A glycine set within a helix is the most distinctive residue of this site on the Lactococcus excisionase: it has no side chain, on a surface that otherwise mixes hydrophobic, polar and charged ones. The binder is a nanobody, numbered sequentially along its chain rather than by an antibody convention. All structures and binding outcomes here come from computation, and none has been measured.

Target sequence: MDINNFPDKLFTKKQLLEKFFPAIHKSTLERYMRDINKNDDFKEIISRPTSQMTLINAKGFFLYLKYKESQLHK

Starting nanobody: ELQLVESGGGLVQAGGSLTVSCAASGFLFEIFEYHWSRQAPGKERELVATIPLESPPKYADTVKGRFTISRDNAKNTLYLQMNSLKPEDTAMYYCARQSGFSSGRIYWGQGTQVTVSG

Here is the predicted structure of the unmutated complex.
């Protein structure tokens, strides 16, 4: 996957999945988000400007998935 | 735990060369972007060189043609090769890790002193 296909921009959870990660179910994204919030390297890819709005950096989330992939091969 | 440790600084004569290094640990080195910045006494910290993930390195005009930034992902190490050094290059040199996304945190090392005499 080419990092240049994932913009350094914020998207809602729905937009993120529909535009960039259609194979990822919402429940899987929620599990990833819990893990991301505990990771000092990645927690800032999630922004909550209000209690009702969650935004995710698309480039950041792609980098997180590459990180997860690298942990599986160790 | 996350660490960035600069080394290789020292005293060098004008016209000389020096390589400074930044050893990284506690994170996956290859998925981040890096830069070198420097701060001389009484001056603001300035960007010297950057190495993005999938783009060529970029340099401040004051160091173009003299400095080369590089990375060795196998050794988790960032380098800055400094040639044709001038007294104006005297500064504390800092490596930094950037996330590659704009909301990401920047982590800084503690710095290594480069002093150019003559």
């Amino acid at each position: 996957m080419d990092i240049n296909n994932f913009p350094d921009k914020l998207f809602t959870k729905k937009q993120l999945l529909e535009k960039f990660f259609p194979a990822i179910h919402k429940s899987t994204l929620e599990r990833y988000m819990r893990d991301i919030n505990k990771n000092d390297d990645f927690k800032e890819i999630i922004s909550r400007p209000t209690s009702q709005m969650t935004l995710i950096n698309a480039k950041g989330f792609f980098l997180y998935l590459k990180y997860k992939e690298s942990q599986l091969h160790k | 735990e996350l660490q960035l440790v600069e080394s290789g600084g020292g005293l060098v004569q004008a016209g000389g060369s020096l390589t400074v290094s930044c050893a990284a640990s506690g994170f996956l080195f290859e998925i981040f972007e890096y830069h070198w910045s420097r701060q001389a006494p009484g001056k603001e910290r300035e960007l010297v060189a950057t190495i993005p993930l999938e783009s060529p390195p970029k340099y401040a005009d004051t160091v173009k043609g003299r400095f080369t930034i590089s990375r060795d992902n196998a050794k988790n190490t960032l380098y800055l090769q400094m040639n044709s050094l001038k007294p104006e290059d005297t500064a504390m040199y800092y490596c930094a890790r950037q996330s590659g996304f704009s909301s990401g945190r920047i982590y800084w090392g503690q710095g290594t002193q480069v002093t150019v005499s003559g």

## Variant 1: CDR2 and CDR3

What does P57->T + S99->L do for the starting nanobody?

Prediction: It ranks about level with the start, which stays in place. Neither design has a reliably modelled binding position, so contacts cannot explain the result.

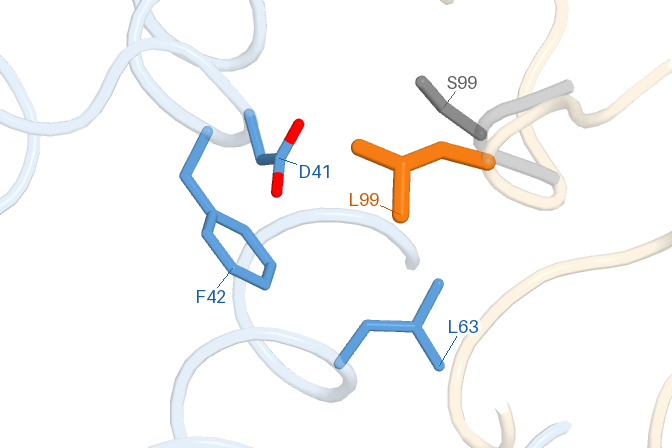
S99->L near target D41, F42 and L63, with the old side chain gray, the new one orange and target residues blue. Here and below, any dashes link polar atoms that lie close in one sampled model; the text counts only contacts that most of the models share.

## Variant 2: Polar rings

How does L28->Y + F101->H fare?

Prediction: It scores below the start. Hydrophobic side chains in CDR1 and CDR3 become more polar rings, but the docking remains too uncertain to show why that matters.

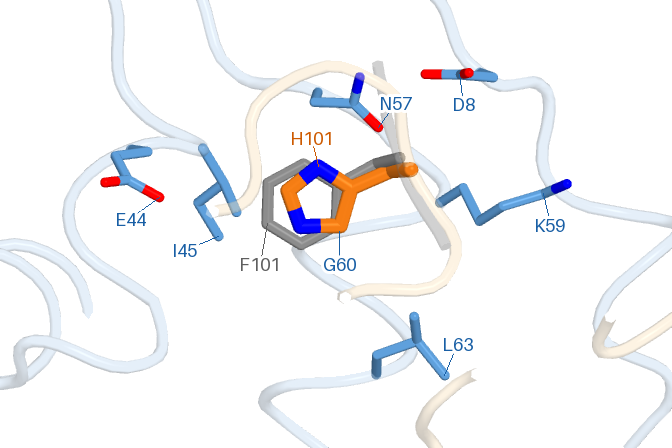
F101->H with target residues including I45, G60 and L63.

## Variant 3: Smaller side chains

What about Y34->M + L53->V, in CDR1 and CDR2?

Prediction: The pair is computed to be unfavorable against the start. Both side chains shrink, and again there is no dependable interface to interpret.

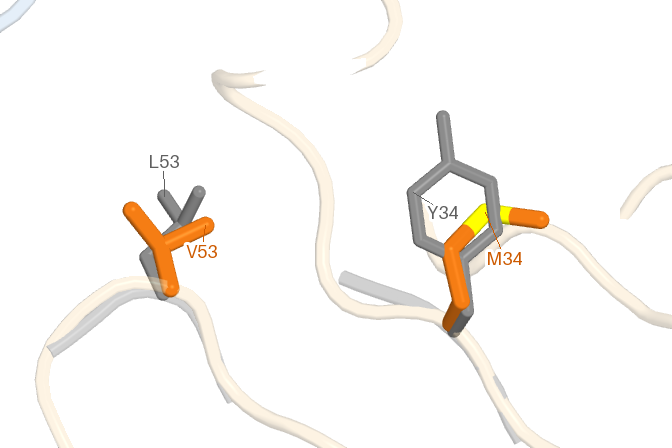
Y34->M + L53->V, with the old binder overlaid on the new pose and no target residue near enough to draw.

## Variant 4: The CDR3 backbone

What happens with G100->P + S102->G?

Prediction: This is expected to enhance affinity, and it becomes the best design so far. A defined complex emerges, with binder P100 resting on target L63 and the backbone of binder G102 hydrogen bonding to target D8. Proline restricts a backbone while glycine permits unusual turns, so together they may shape the loop to fit. Between them, binder F101 lies against target I45, L63 and the helical glycine, G60.

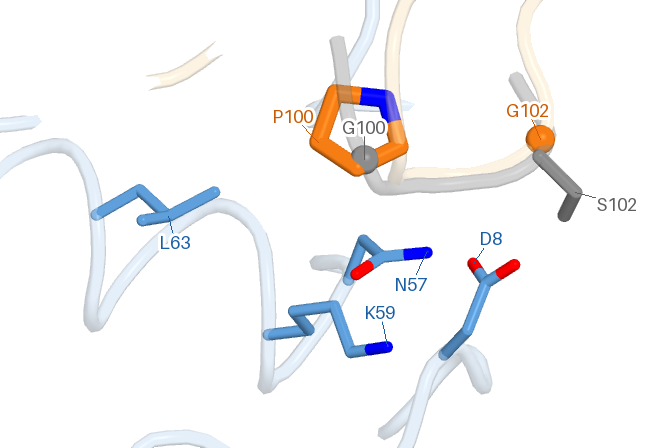
G100->P + S102->G beside target D8, N57, K59 and L63.

## Variant 5: All three loops

Where does I31->Y + L53->V + F101->T + R105->N land?

Prediction: It ranks worse than variant 4 and has no convincing placement. Previously, binder I31, L53 and F101 all met target L63, while binder R105 formed a salt bridge with target E44. Losing the ring and the positive charge plausibly costs both packing and attraction.

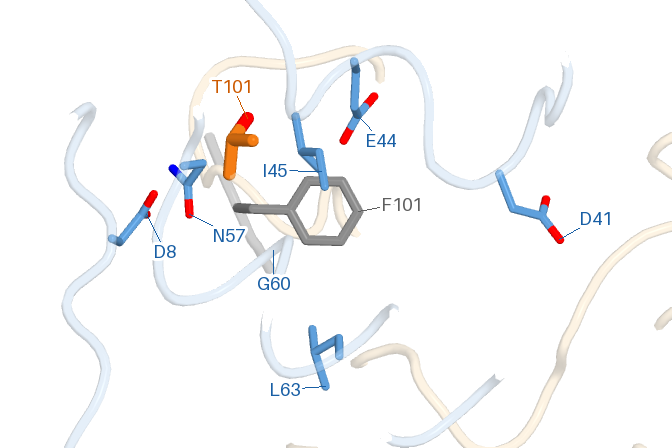
F101->T with target residues including E44, I45, G60 and L63.

## Variant 6: An acid and a ring

Does E54->H + F101->Q change the picture?

Prediction: It is expected to reduce affinity relative to variant 4. Binder E54 touched target I3 but sat near the like-charged target D2. Any relief from removing that acid may be outweighed by swapping the hydrophobic F101 for polar glutamine, though the new docking is too uncertain to tell.

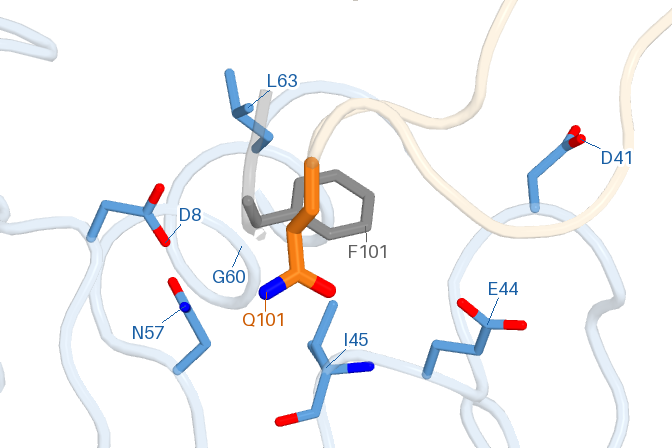
F101->Q amid target residues including I45, N57, G60 and L63.

## Variant 7: Branched replacements

What comes of L28->T + L53->V?

Prediction: It roughly ties with variant 4, which is retained. Binder T28 keeps the leucine's contact with target Y67 and adds hydrogen bonds to target D41, and binder F101 now also meets target E44. The shorter binder V53 only grazes target I3 and L63, where leucine packed, so gains and losses may cancel.

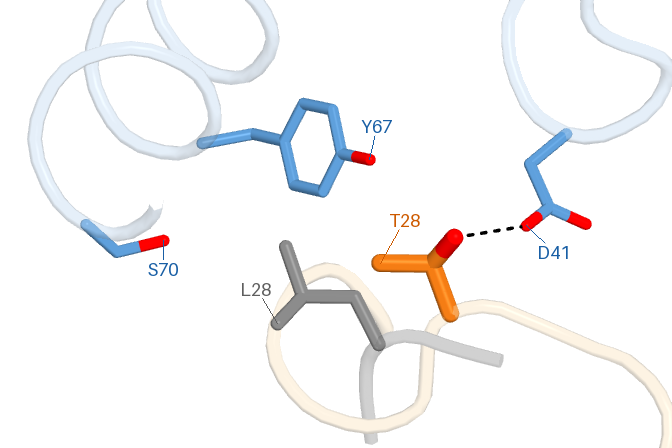
L28->T beside target D41, Y67 and S70.

## Variant 8: Positions 33 and 99

How does E33->D + S99->L compare?

Prediction: It scores far above variant 4 and becomes the best design so far. Binder S99 only brushed target E44, whereas L99 packs against it. The backbones of binder P100 and S103 gain hydrogen bonds to target K59 and E44, respectively, and binder F101 reaches target N57.

Binder position 33 makes no lasting contact either way, but could act indirectly. Leucine may help seat CDR3, although variant 1 included it without benefit, suggesting that context matters.

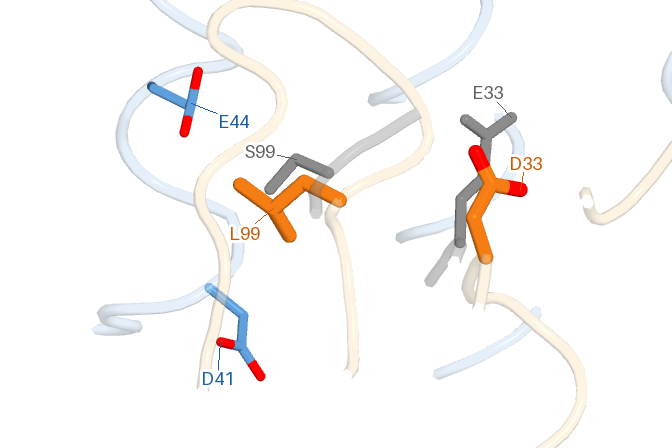
E33->D + S99->L with target D41 and E44.

## Variant 9: Exchanging rings

What is the effect of F32->N + L53->M + F101->Y + R105->H?

Prediction: It is computed to be strongly unfavorable against variant 8, and the complex loses definition. Binder F32 had rested on target D41, and binder L53 and F101 on the patch around target L63. Binder R105 had paired with target D41 and E44 and hydrogen bonded to the target D40 backbone. Histidine, shorter and mostly neutral, probably cannot do the same.

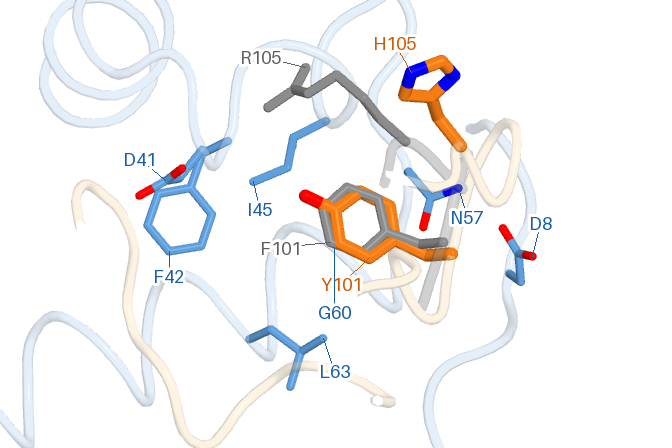
F101->Y + R105->H with target residues including D41, F42, I45 and L63.

## Variant 10: Shifting charge

How does the target respond to L53->D + R97->K + L99->D + R105->N?

Prediction: The variant ranks far worse than variant 8, with no trustworthy docking. Both binder arginines had formed salt bridges with target D41, while binder L53 packed against target I3 and L63, and binder L99 against target E44. Adding acids and removing positive charge likely creates repulsion at this acidic surface.

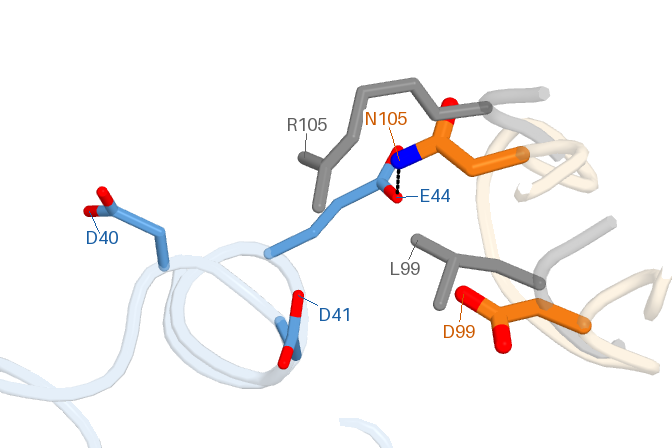
L99->D + R105->N near target D40, D41 and E44.

## Variant 11: Aliphatic swaps

What follows from L28->V + I31->L + L53->V + I106->V?

Prediction: The set ranks better than variant 8 and is carried forward. Binder residue 31 moves from target F42 to K66 and Y67. Binder V28 keeps target Y67 but loses S70, binder V53 keeps target I3 but loses L63, and binder F101 leaves target N57. Binder position 106 has no persistent contact before or after. CDR1 may fit the helix better, but the contacts do not clearly explain the gain.

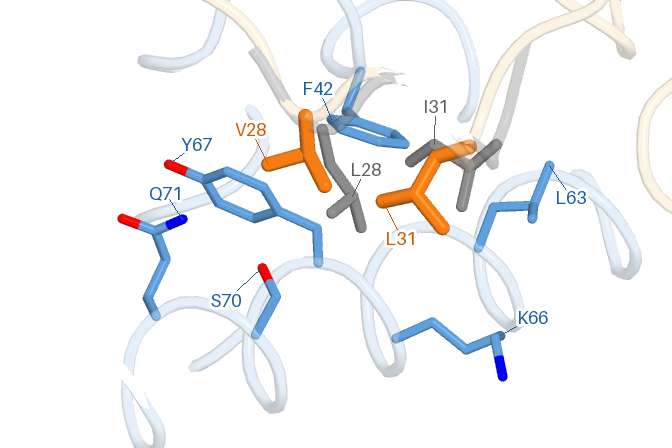
L28->V + I31->L with target residues including F42, K66, Y67 and S70.

## Variant 12: Rearranging CDR3 charges

What does F32->H + R97->A + L99->R + P100->D bring?

Prediction: It is expected to reduce affinity sharply relative to variant 11, and its placement is unresolved. Binder F32, R97 and L99 had all contacted target D41. Alanine cannot keep the salt bridge, and aspartate gives up the rigid proline that rested on target L63, so several losses may add up.

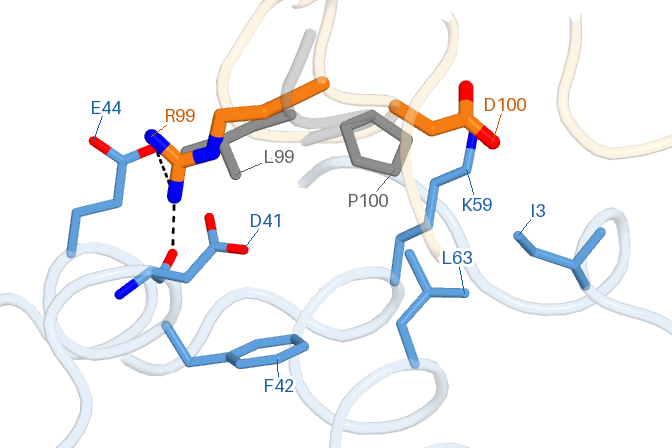
L99->R + P100->D with target residues including D41, E44, K59 and L63.

## Variant 13: CDR1 and CDR3

Where does V28->T + Y34->M + L99->N + G102->S rank?

Prediction: It scores far below variant 11, without a reliable binding position. Binder V28 had touched target Y67, while binder Y34 had no regular partner. Asparagine may lose the leucine's packing on target D41 and E44, and serine may disfavor the turn that reached target D8.

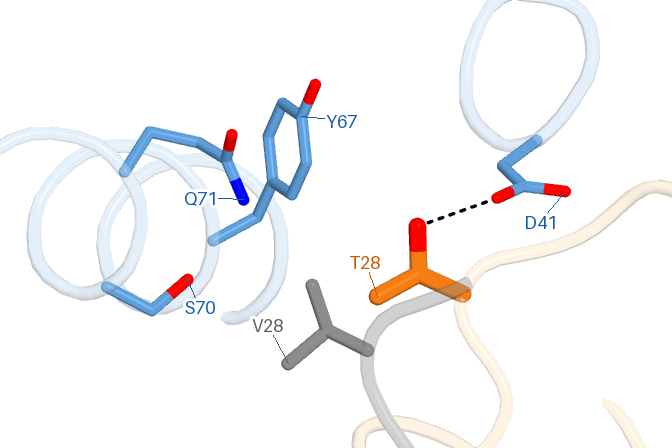
V28->T near target D41, Y67, S70 and Q71.

## Variant 14: Across the loops

And L31->V + E54->D + P56->S + L99->H?

Prediction: This is computed to be far less favorable than variant 11. Yet binder D54 gains a salt bridge to target K59, and binder H99 hydrogen bonds to target E44 while still touching D41. Packing is lost between binder 31 and target Y67, binder 54 and target I3, and binder 99 and target E44. Binder position 56 stays unengaged. The new polar contacts apparently do not repay the lost packing.

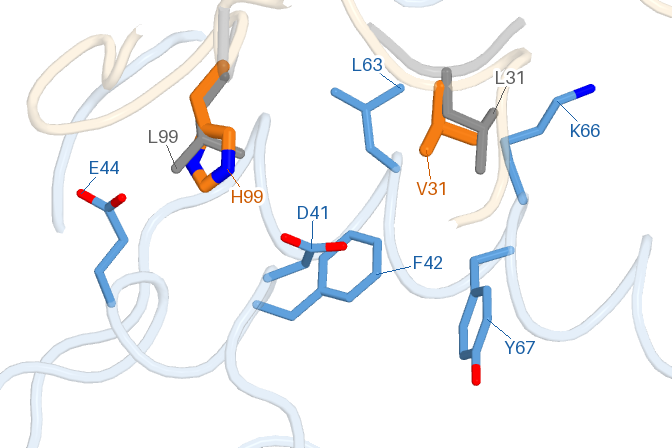
L31->V + L99->H with target residues including D41, E44, K66 and Y67.

## Variant 15: Redistributing hydrophobic groups

How does L31->I + F32->H + E54->I + F101->L perform?

Prediction: It ranks far worse than variant 11 and cannot be placed with confidence. The mutated CDR1 residues had touched target K66, Y67 and D41, and binder E54 met target I3. Binder F101 had spanned target F42, I45, G60 and L63. Leucine is also hydrophobic, so the flat ring's shape may matter, though the other mutations could share the blame.

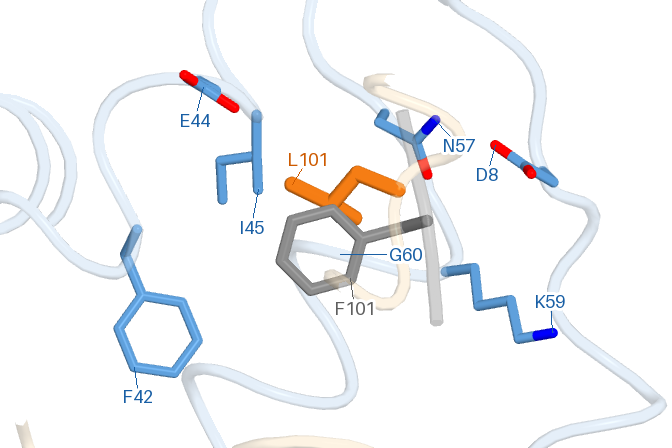
F101->L with target residues including F42, I45 and G60.

## Variant 16: Proline and hydroxyls

What results from V28->P + L31->I + L99->T + F101->Y?

Prediction: It is expected to reduce affinity greatly against variant 11. Binder P28 keeps target Y67, binder I31 shifts to target F42 and L63, and binder T99 loses the leucine's contacts. Binder Y101 stays on the hydrophobic patch, trades target F42 for K59 and hydrogen bonds to the target D41 backbone. Binder P100 loses its hydrogen bond to target K59, suggesting a less well seated CDR3.

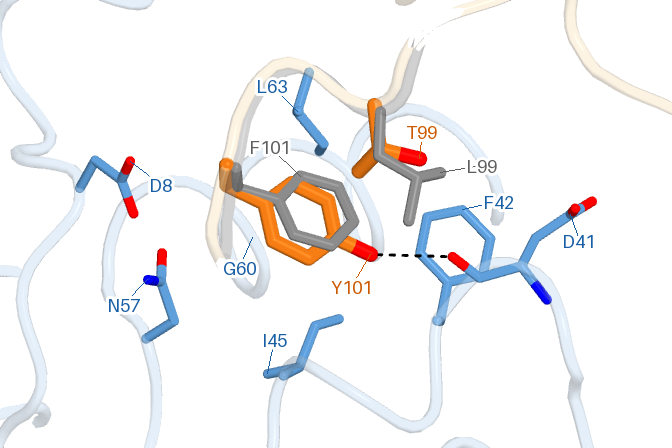
L99->T + F101->Y with target residues including D41, I45, G60 and L63.

## What this target wants

Variant 11 is the overall best, carrying L28->V + I31->L + E33->D + L53->V + S99->L + G100->P + S102->G + I106->V. It ranks far better than the start, and its interface is predicted with moderate confidence.

Final nanobody: ELQLVESGGGLVQAGGSLTVSCAASGFVFELFDYHWSRQAPGKERELVATIPVESPPKYADTVKGRFTISRDNAKNTLYLQMNSLKPEDTAMYYCARQLPFGSGRVYWGQGTQVTVSG

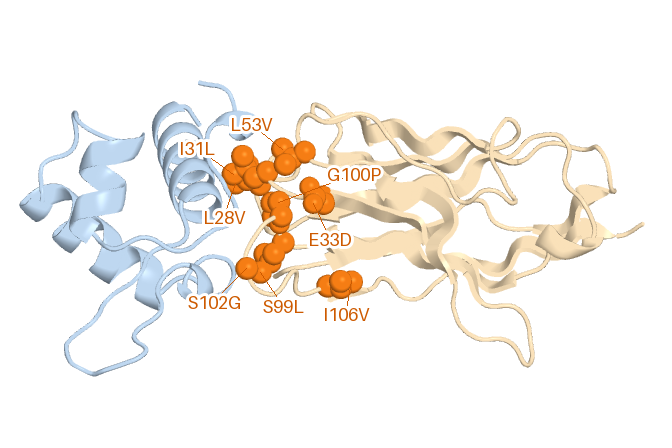
The final complex, with the target pale blue, the binder pale orange and side chains that differ from the start as orange spheres.

Mutations always came in groups, so preferences at single positions are inferences. The predictions favor a binder CDR3 with leucine at 99 against target D41 and E44, and proline at 100 and glycine at 102 flanking a phenylalanine over target F42, I45, G60 and L63. They favor binder arginines at 97 and 105 facing target D41 and E44, with binder S103 adding hydrogen bonds to the latter. Aliphatic binder residues suit the edges: 28 and 31 against target Y67, and 53 against target I3.

The predictions argue against replacing binder F101, even with tyrosine or leucine, putting polar or charged residues at 99, removing those arginines, or trading away packing for new polar contacts.